User: How does a nanobody grip a mostly helical site where greasy side chains lie among charged ones? The target is a Comamonadaceae transcriptional regulator with an XRE-family HTH domain.

Target sequence: MARHLPQESLSGNPQIRTLEDLGLTVRSARARGRLRIDDAAAFIGVSADMLSRLENGKPVTTDRLLKVLEGLGLEMLVVPKSQALRFRDAALRDSE

Starting nanobody: QVQLVESGGGLVQAGGSLRLSCAASGRTSSILNMAWFRRAPGKEREFVAAILRSGGETYYTDSVKGRFTISRDHAKNTVSLQMNSLRPEDTAVYYCAALHLDEEGKRITISWGQGTRVTVSA

Predicted starting complex, target first:
């Protein structure tokens, strides 16, 4: 597992542009809950290897991605780029 | 904030059946998924079965497939584990668990029951 970064898990930045961004978001949700990866995978109904791949920014199928997001209490919103900052800023204000 | 109480454990002979129940209380609307785990004497906790909130999809560890059935009653906030064709190696303390959101809705966490003992005699 990579060394803990000082604040990557605390910002709650919902903007995803890369698989690495997505993986960090998923890992952060699990880490905030202090869930072992094998427990999280079991509750979600995926293999621990698949969850590890996703957290490390590796490709996974979209059906598995959606399953993981639901199981970790995350929701994906797909919005026009022209409005993305508005939605991101609203989400960050509520996280205070 | 989510409390889980198991019931239904006991002594049963090999080949028999037992039904475990787990009643959830508190912030039950925050529950995402529910599961059963077990811990046999001298062994680590292992996953048994899970049921997802959405769609009711179920998952089982290989050693119980075809013998155990997990089900959920949303109206009663209850998850059950029907255990058929029991074997001595199924002897364990069975724990109900819920994956749920915290009060602020920002962090996931697991709540665990205290466990119910199942003993399967030859």
């Amino acid at each position: 597992m990579a060394r803990h970064l000082p604040q990557e898990s605390l910002s709650g930045n919902p903007q995803i542009r890369t698989l690495e961004d997505l993986g960090l978001t998923v890992r952060s949700a699990r880490a905030r809950g202090r869930l072992r990866i094998d427990d999280a995978a079991a509750f979600i109904g995926v293999s621990a290897d698949m969850l590890s791949r996703l957290e490390n920014g590796k490709p996974v199928t979209t059906d598995r991605l959606l399953k993981v997001l639901e199981g970790l209490g995350l929701e994906m919103l797909v919005v026009p780029k022209s409005q993305a900052l508005r939605f991101r800023d609203a989400a960050l204000r509520d996280s205070e | 904030q989510v409390q889980l109480v198991e019931s239904g454990g006991g002594l049963v002979q090999a080949g028999g059946s037992l039904r475990l129940s787990c009643a959830a209380s508190g912030r039950t609307s925050s529950i995402l998924n529910m599961a059963w785990f077990r811990r046999a004497p001298g062994k680590e906790r292992e996953f048994v079965a899970a049921i997802l909130r959405s769609g009711g999809e179920t998952y089982y560890t290989d050693s119980v497939k075809g013998r155990f059935t997990i089900s959920r009653d949303h109206a009663k906030n209850t998850v059950s584990l029907q255990m058929n064709s029991l074997r001595p190696e199924d002897t364990a303390v069975y724990y109900c668990a819920a994956l749920h959101l915290d009060e602020e809705g920002k962090r996931i966490t697991i709540s665990w029951g205290q466990g119910t003992r199942v003993t399967v005699s030859a």

Reply: It has to cover the nonpolar surface while leaving the charges with partners or water. Here binder A35, F37, A97, L99 and I110 surround target F43, while binder R45 and E57 form salt bridges with target D39 and K67, respectively. All structures and binding outcomes discussed here are computed, not measured.

User: Would I108F be preferred over the starting design for engaging the target?

Reply: I108, in CDR3, rests against target L35 and L72. The starting design is predicted to bind better and remains the working design. Phenylalanine keeps target L72 and reaches A29 and G73 but loses L35, suggesting that the ring is too bulky to settle in the same place.

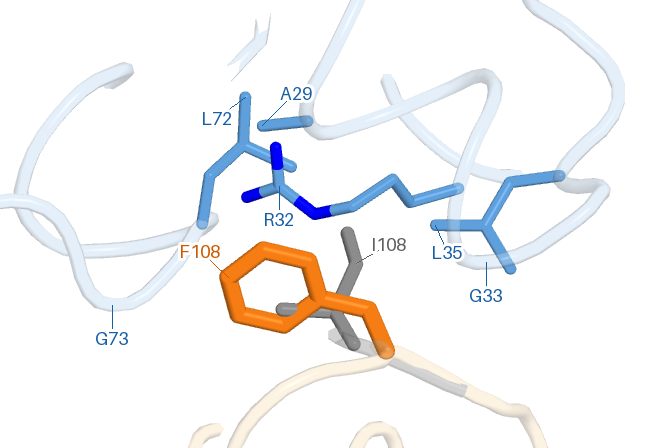
I108F near target A29, L35, L72 and G73, with the old side chain gray, the new one orange and target residues blue. In every panel, a dashed line is a polar contact in that particular model; the text follows the consensus of the predictions, so the two can differ.

User: Does S54R reduce affinity?

Reply: S54, in CDR2, hydrogen-bonds to target E70. Predicted affinity stays about the same, so serine remains. Arginine lies against E70 and forms a salt bridge, whose benefit may be offset by dehydrating the charges and restraining a long side chain.

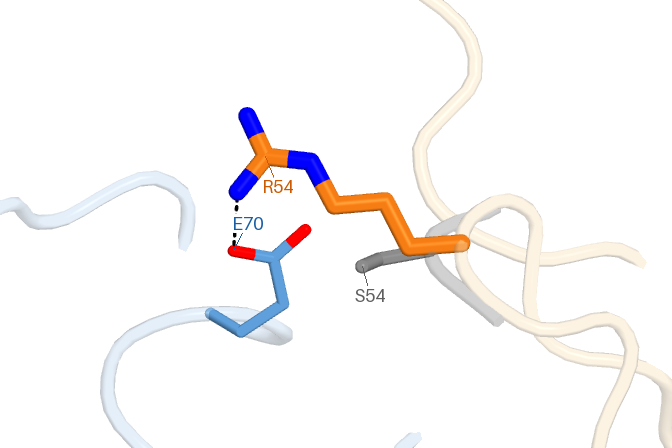
S54R beside target E70.

User: How does I108T affect recognition of the target?

Reply: This replaces the isoleucine touching target L35 and L72. Modelled recognition is essentially unchanged, and the substitution is not kept. Threonine loses L35 but touches L72 and hydrogen-bonds to its backbone, while binder L99 gains target G71. These gains plausibly balance the lost nonpolar contact.

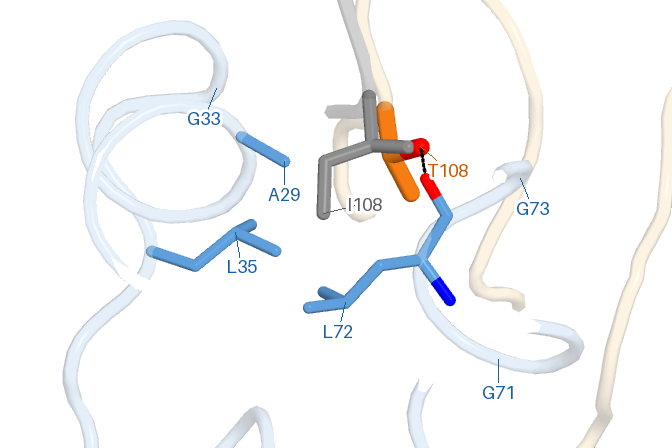
I108T with target L35, G71 and L72.

User: Would S54D/Y59R be preferred over the working design?

Reply: In CDR2, S54 bonds to target E70, while Y59 touches target G45 and K67 and hydrogen-bonds to the latter. Neither design is predicted to bind better, so nothing changes. Aspartate finds no lasting partner and arginine keeps only G45. Binder N33 gains packing against target F43, and I108 loses target L35. The original hydrogen bonds appear dispensable, though compensation is possible.

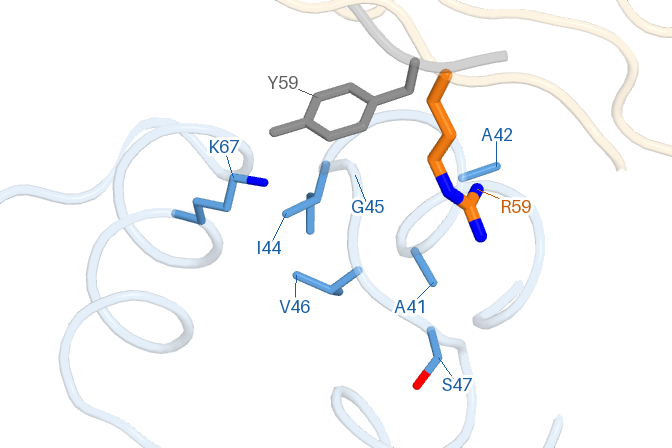
Y59R near target G45 and K67.

User: Does A35E weaken binding?

Reply: A35, in CDR1, sits against target F43. Predicted binding falls sharply. No reliable bound arrangement emerges, so the new contacts are unknown, but a larger, charged side chain probably fits poorly in the nonpolar space around that ring.

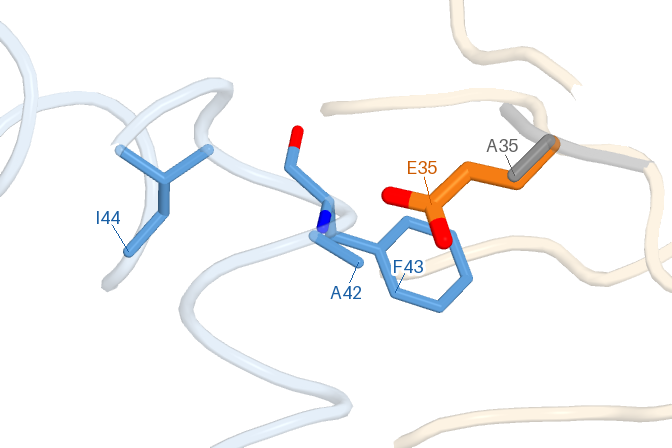
A35E laid onto the earlier design's pose, near target A42, F43 and I44.

User: What does N33F/A35L do to recognition?

Reply: In CDR1, N33 hydrogen-bonds to the backbone of target F43, and A35 touches the same residue. Predicted recognition suffers greatly, and the binder cannot be placed with confidence. Both replacements are greasy but larger, so crowding is plausible, though neither can be singled out.

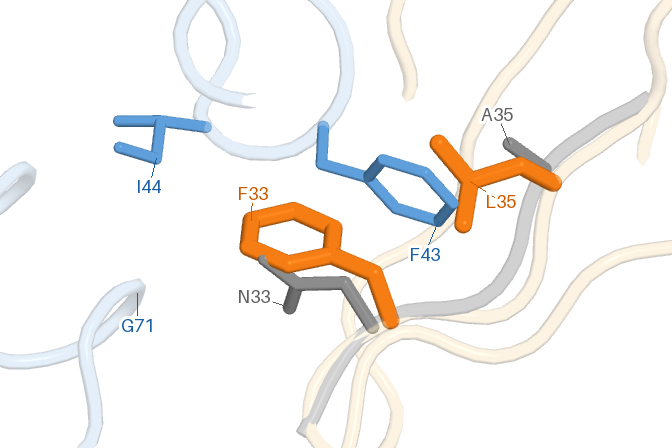
N33F/A35L overlaid on the earlier design's pose, with target F43, I44 and G71.

User: Would Y59T engage the target better than the working design?

Reply: Y59 contacts target G45 and K67. The two designs are expected to bind about equally, so tyrosine stays. Threonine retains only G45, while binder E57 settles against K67 and L32 against target G73, perhaps making up for the missing ring.

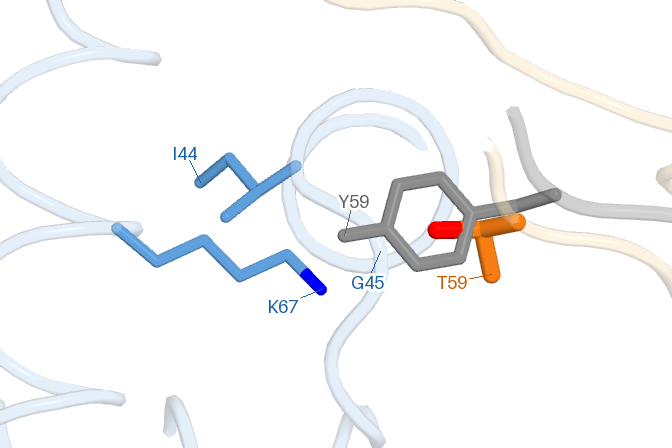
Y59T beside target I44, G45 and K67.

User: Does I108P lower affinity?

Reply: I108 lies against target L35 and L72. Predicted affinity rises, and this becomes the working design. Proline keeps both contacts and adds target A29 and G33, although binder Y59 stops packing against target K67. Its compact ring may fit this patch closely while stiffening CDR3.

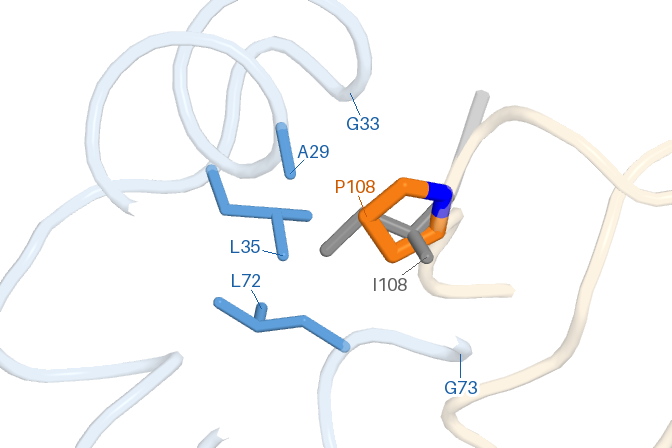
I108P among target A29, G33, L35 and L72.

User: How does recognition respond to L32D/A35L?

Reply: L32, in CDR1, only grazes target E70 through G73, and A35 meets target F43. Modelled recognition is far poorer. Aspartate hydrogen-bonds to the backbone of target G71 but presses against the negatively charged E70. Leucine still touches F43, and binder L99 and W112 gain contacts, yet binder R45 loses its salt bridge to target D39 and F47 leaves target A42. Repulsion, a displaced framework or both could be responsible.

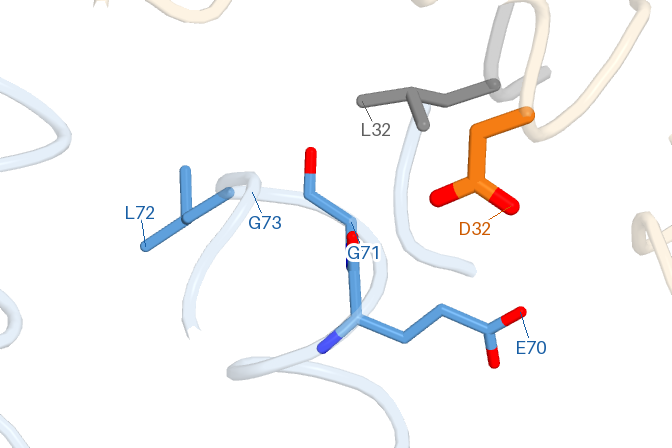
L32D alongside target E70, G71, L72 and G73.

User: Would A35R be favored over the working design?

Reply: It replaces the methyl group touching target F43. The working design is predicted to bind far better, and the variant has no dependable placement. Since glutamate also fares badly, the likely trouble is size or burying a charge of either sign.

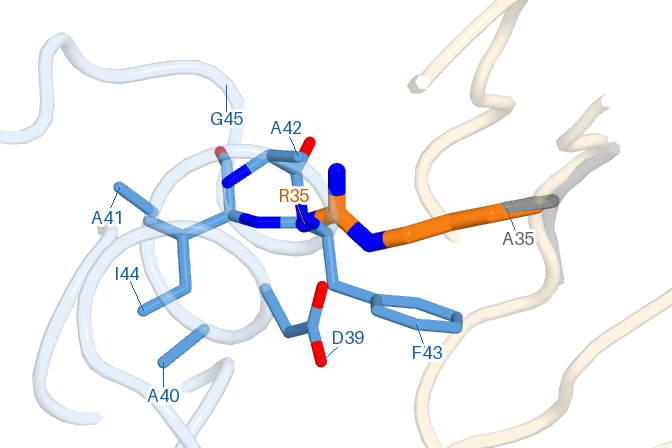
A35R laid onto the earlier design's pose, near target D39, A42 and F43.

User: Does L99P/L101W reduce affinity?

Reply: In the working design's CDR3, L99 touches target F43 and L101 touches target G73. Computed affinity drops steeply, with no trustworthy structure from which to read contacts. Proline might distort the loop, or tryptophan might be too large, but their effects cannot be separated.

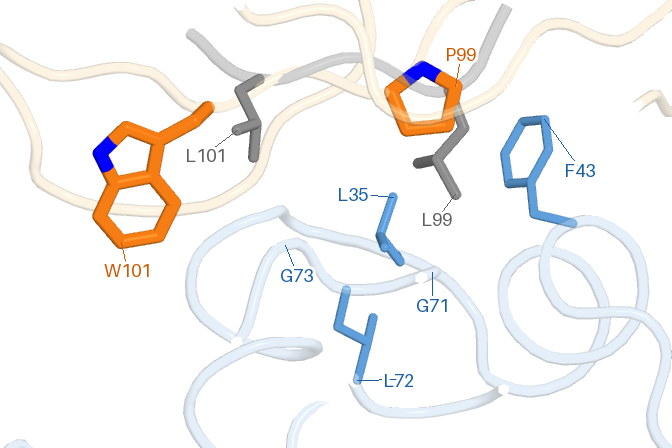
L99P/L101W with target L35, F43 and G73.

User: What is the effect of K106R on recognition?

Reply: K106, in CDR3, merely brushes target R32, D94 and S95. Predicted recognition looks much the same, so lysine stays. Arginine only skims R32, as might be expected of a swap that preserves charge at the rim of the interface.

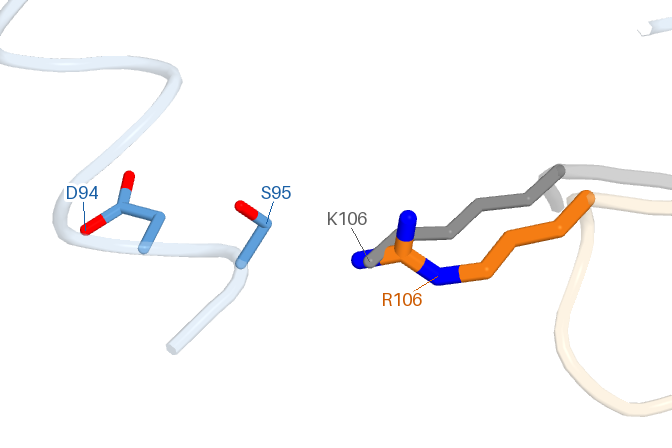
K106R near target D94 and S95.

User: Would A35L alone be preferred over the working design?

Reply: Again the alanine against target F43 is replaced. The working design is predicted to bind far better. Leucine keeps F43, binder W112 joins it there and L99 reaches target G71, but binder F47 loses target A42 and R45 moves away from target R36. Even uncharged bulk seems to disturb how the framework sits, which could suffice to explain both earlier pairs containing A35L.

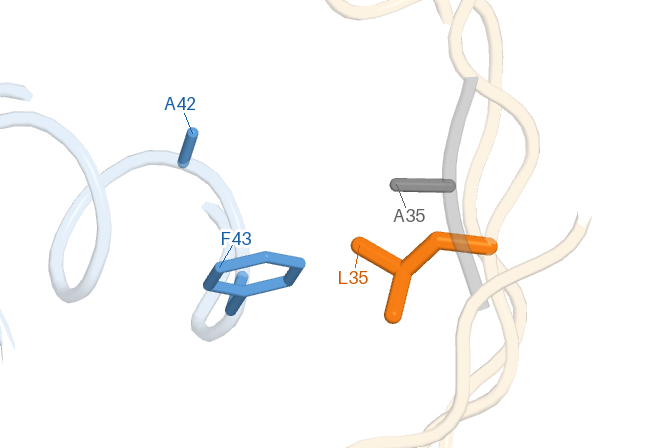
A35L beside target A42 and F43.

User: Does N33S cost any affinity?

Reply: N33 hydrogen-bonds to the backbone of target F43. Predicted affinity increases, and N33S joins I108P in the working design. Serine preserves the bond and also nestles against F43, while binder P108 loses target L72. The shorter side chain probably allows a closer approach.

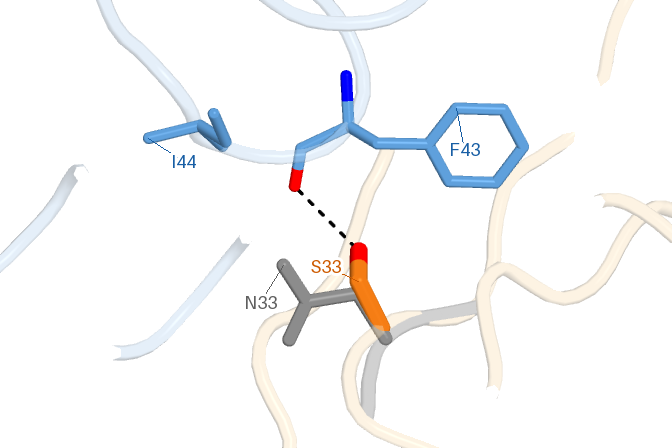
N33S with target F43 and I44.

User: How does S33M/L52Y change recognition?

Reply: S33 bonds to and touches target F43, while L52, in CDR2, contacts target I44. Recognition is predicted to be much worse. Methionine touches F43 and I44 but gives up the hydrogen bond. Tyrosine bonds to the I44 backbone and lies against target E70, which loses its bond to binder S54. Binder L99 and P108 gain contacts too, so more contact need not mean a better fit. Crowding or the lost bond to F43 may be responsible, but neither substitution is tested alone.

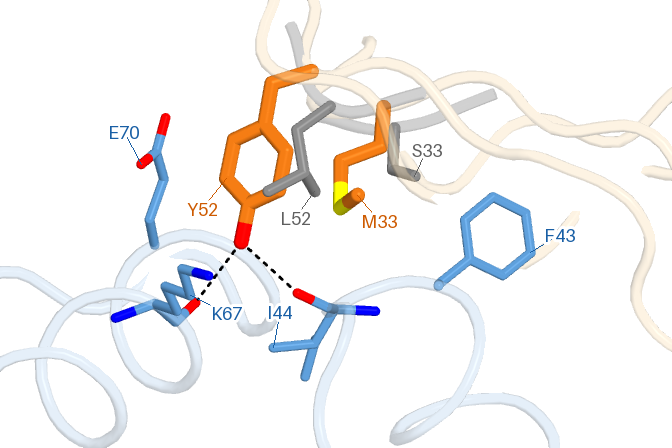
S33M/L52Y near target F43, I44, K67 and E70.

User: Would S33N/R107G be preferred for engaging the target?

Reply: S33 holds target F43, and R107, in CDR3, leans on target R32. The working design is expected to bind better. Asparagine keeps the backbone bond without the packing, and glycine just grazes target A29. Binder L99 gains target L35, and P108 trades target G33 for L72. Undoing N33S could explain the decline, leaving glycine's role uncertain.

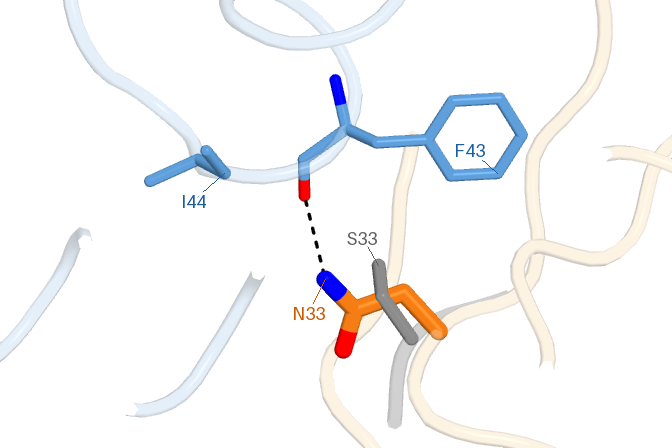
S33N beside target F43 and I44.

User: Does L52N/R107V reduce affinity?

Reply: L52 touches target I44, and R107 touches target R32. Predicted affinity improves, and both substitutions enter the working design. Asparagine has no stable target contact, while valine keeps R32. Binder S54 loses its bond to target E70, and P108 exchanges target G33 for L72. Valine may help by preserving contact while removing a positive charge beside R32, but neither substitution can be credited alone.

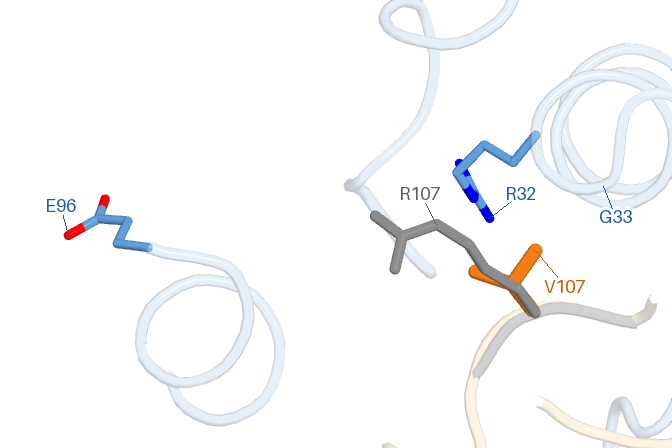
R107V near target R32, G33 and E96.

User: Which design comes out best overall?

Reply: The one carrying N33S/L52N/R107V/I108P, which is predicted to bind far better than the start and has a confidently modelled interface.

Final sequence: QVQLVESGGGLVQAGGSLRLSCAASGRTSSILSMAWFRRAPGKEREFVAAINRSGGETYYTDSVKGRFTISRDHAKNTVSLQMNSLRPEDTAVYYCAALHLDEEGKVPTISWGQGTRVTVSA

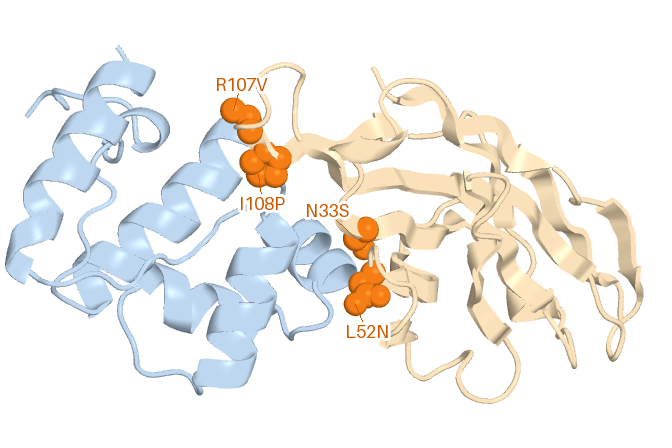
The whole final complex, with the target pale blue, the binder pale orange and side chains that differ from the start as orange spheres.

User: What does this target want from a binder?

Reply: The predictions favor a snug enclosure for target F43, made from binder A35, F37, A97, L99 and I110, with a small hydrogen-bonding serine at 33. They favor compact proline at 108 against target A29, L35 and L72, and, as a pair, asparagine at 52 with valine at 107. Around this core, the best design keeps binder F47 on target A42 and the salt bridges from binder R45 and E57 to target D39 and K67. Binder positions 54, 59 and 106 tolerate the substitutions tried.

The predictions argue against phenylalanine at 108 and, on the evidence of paired substitutions only, against bulky residues at 33 and L99P/L101W. Above all, they favor keeping position 35 small, since acidic, basic and greasy replacements for its alanine all sharply weaken modelled binding.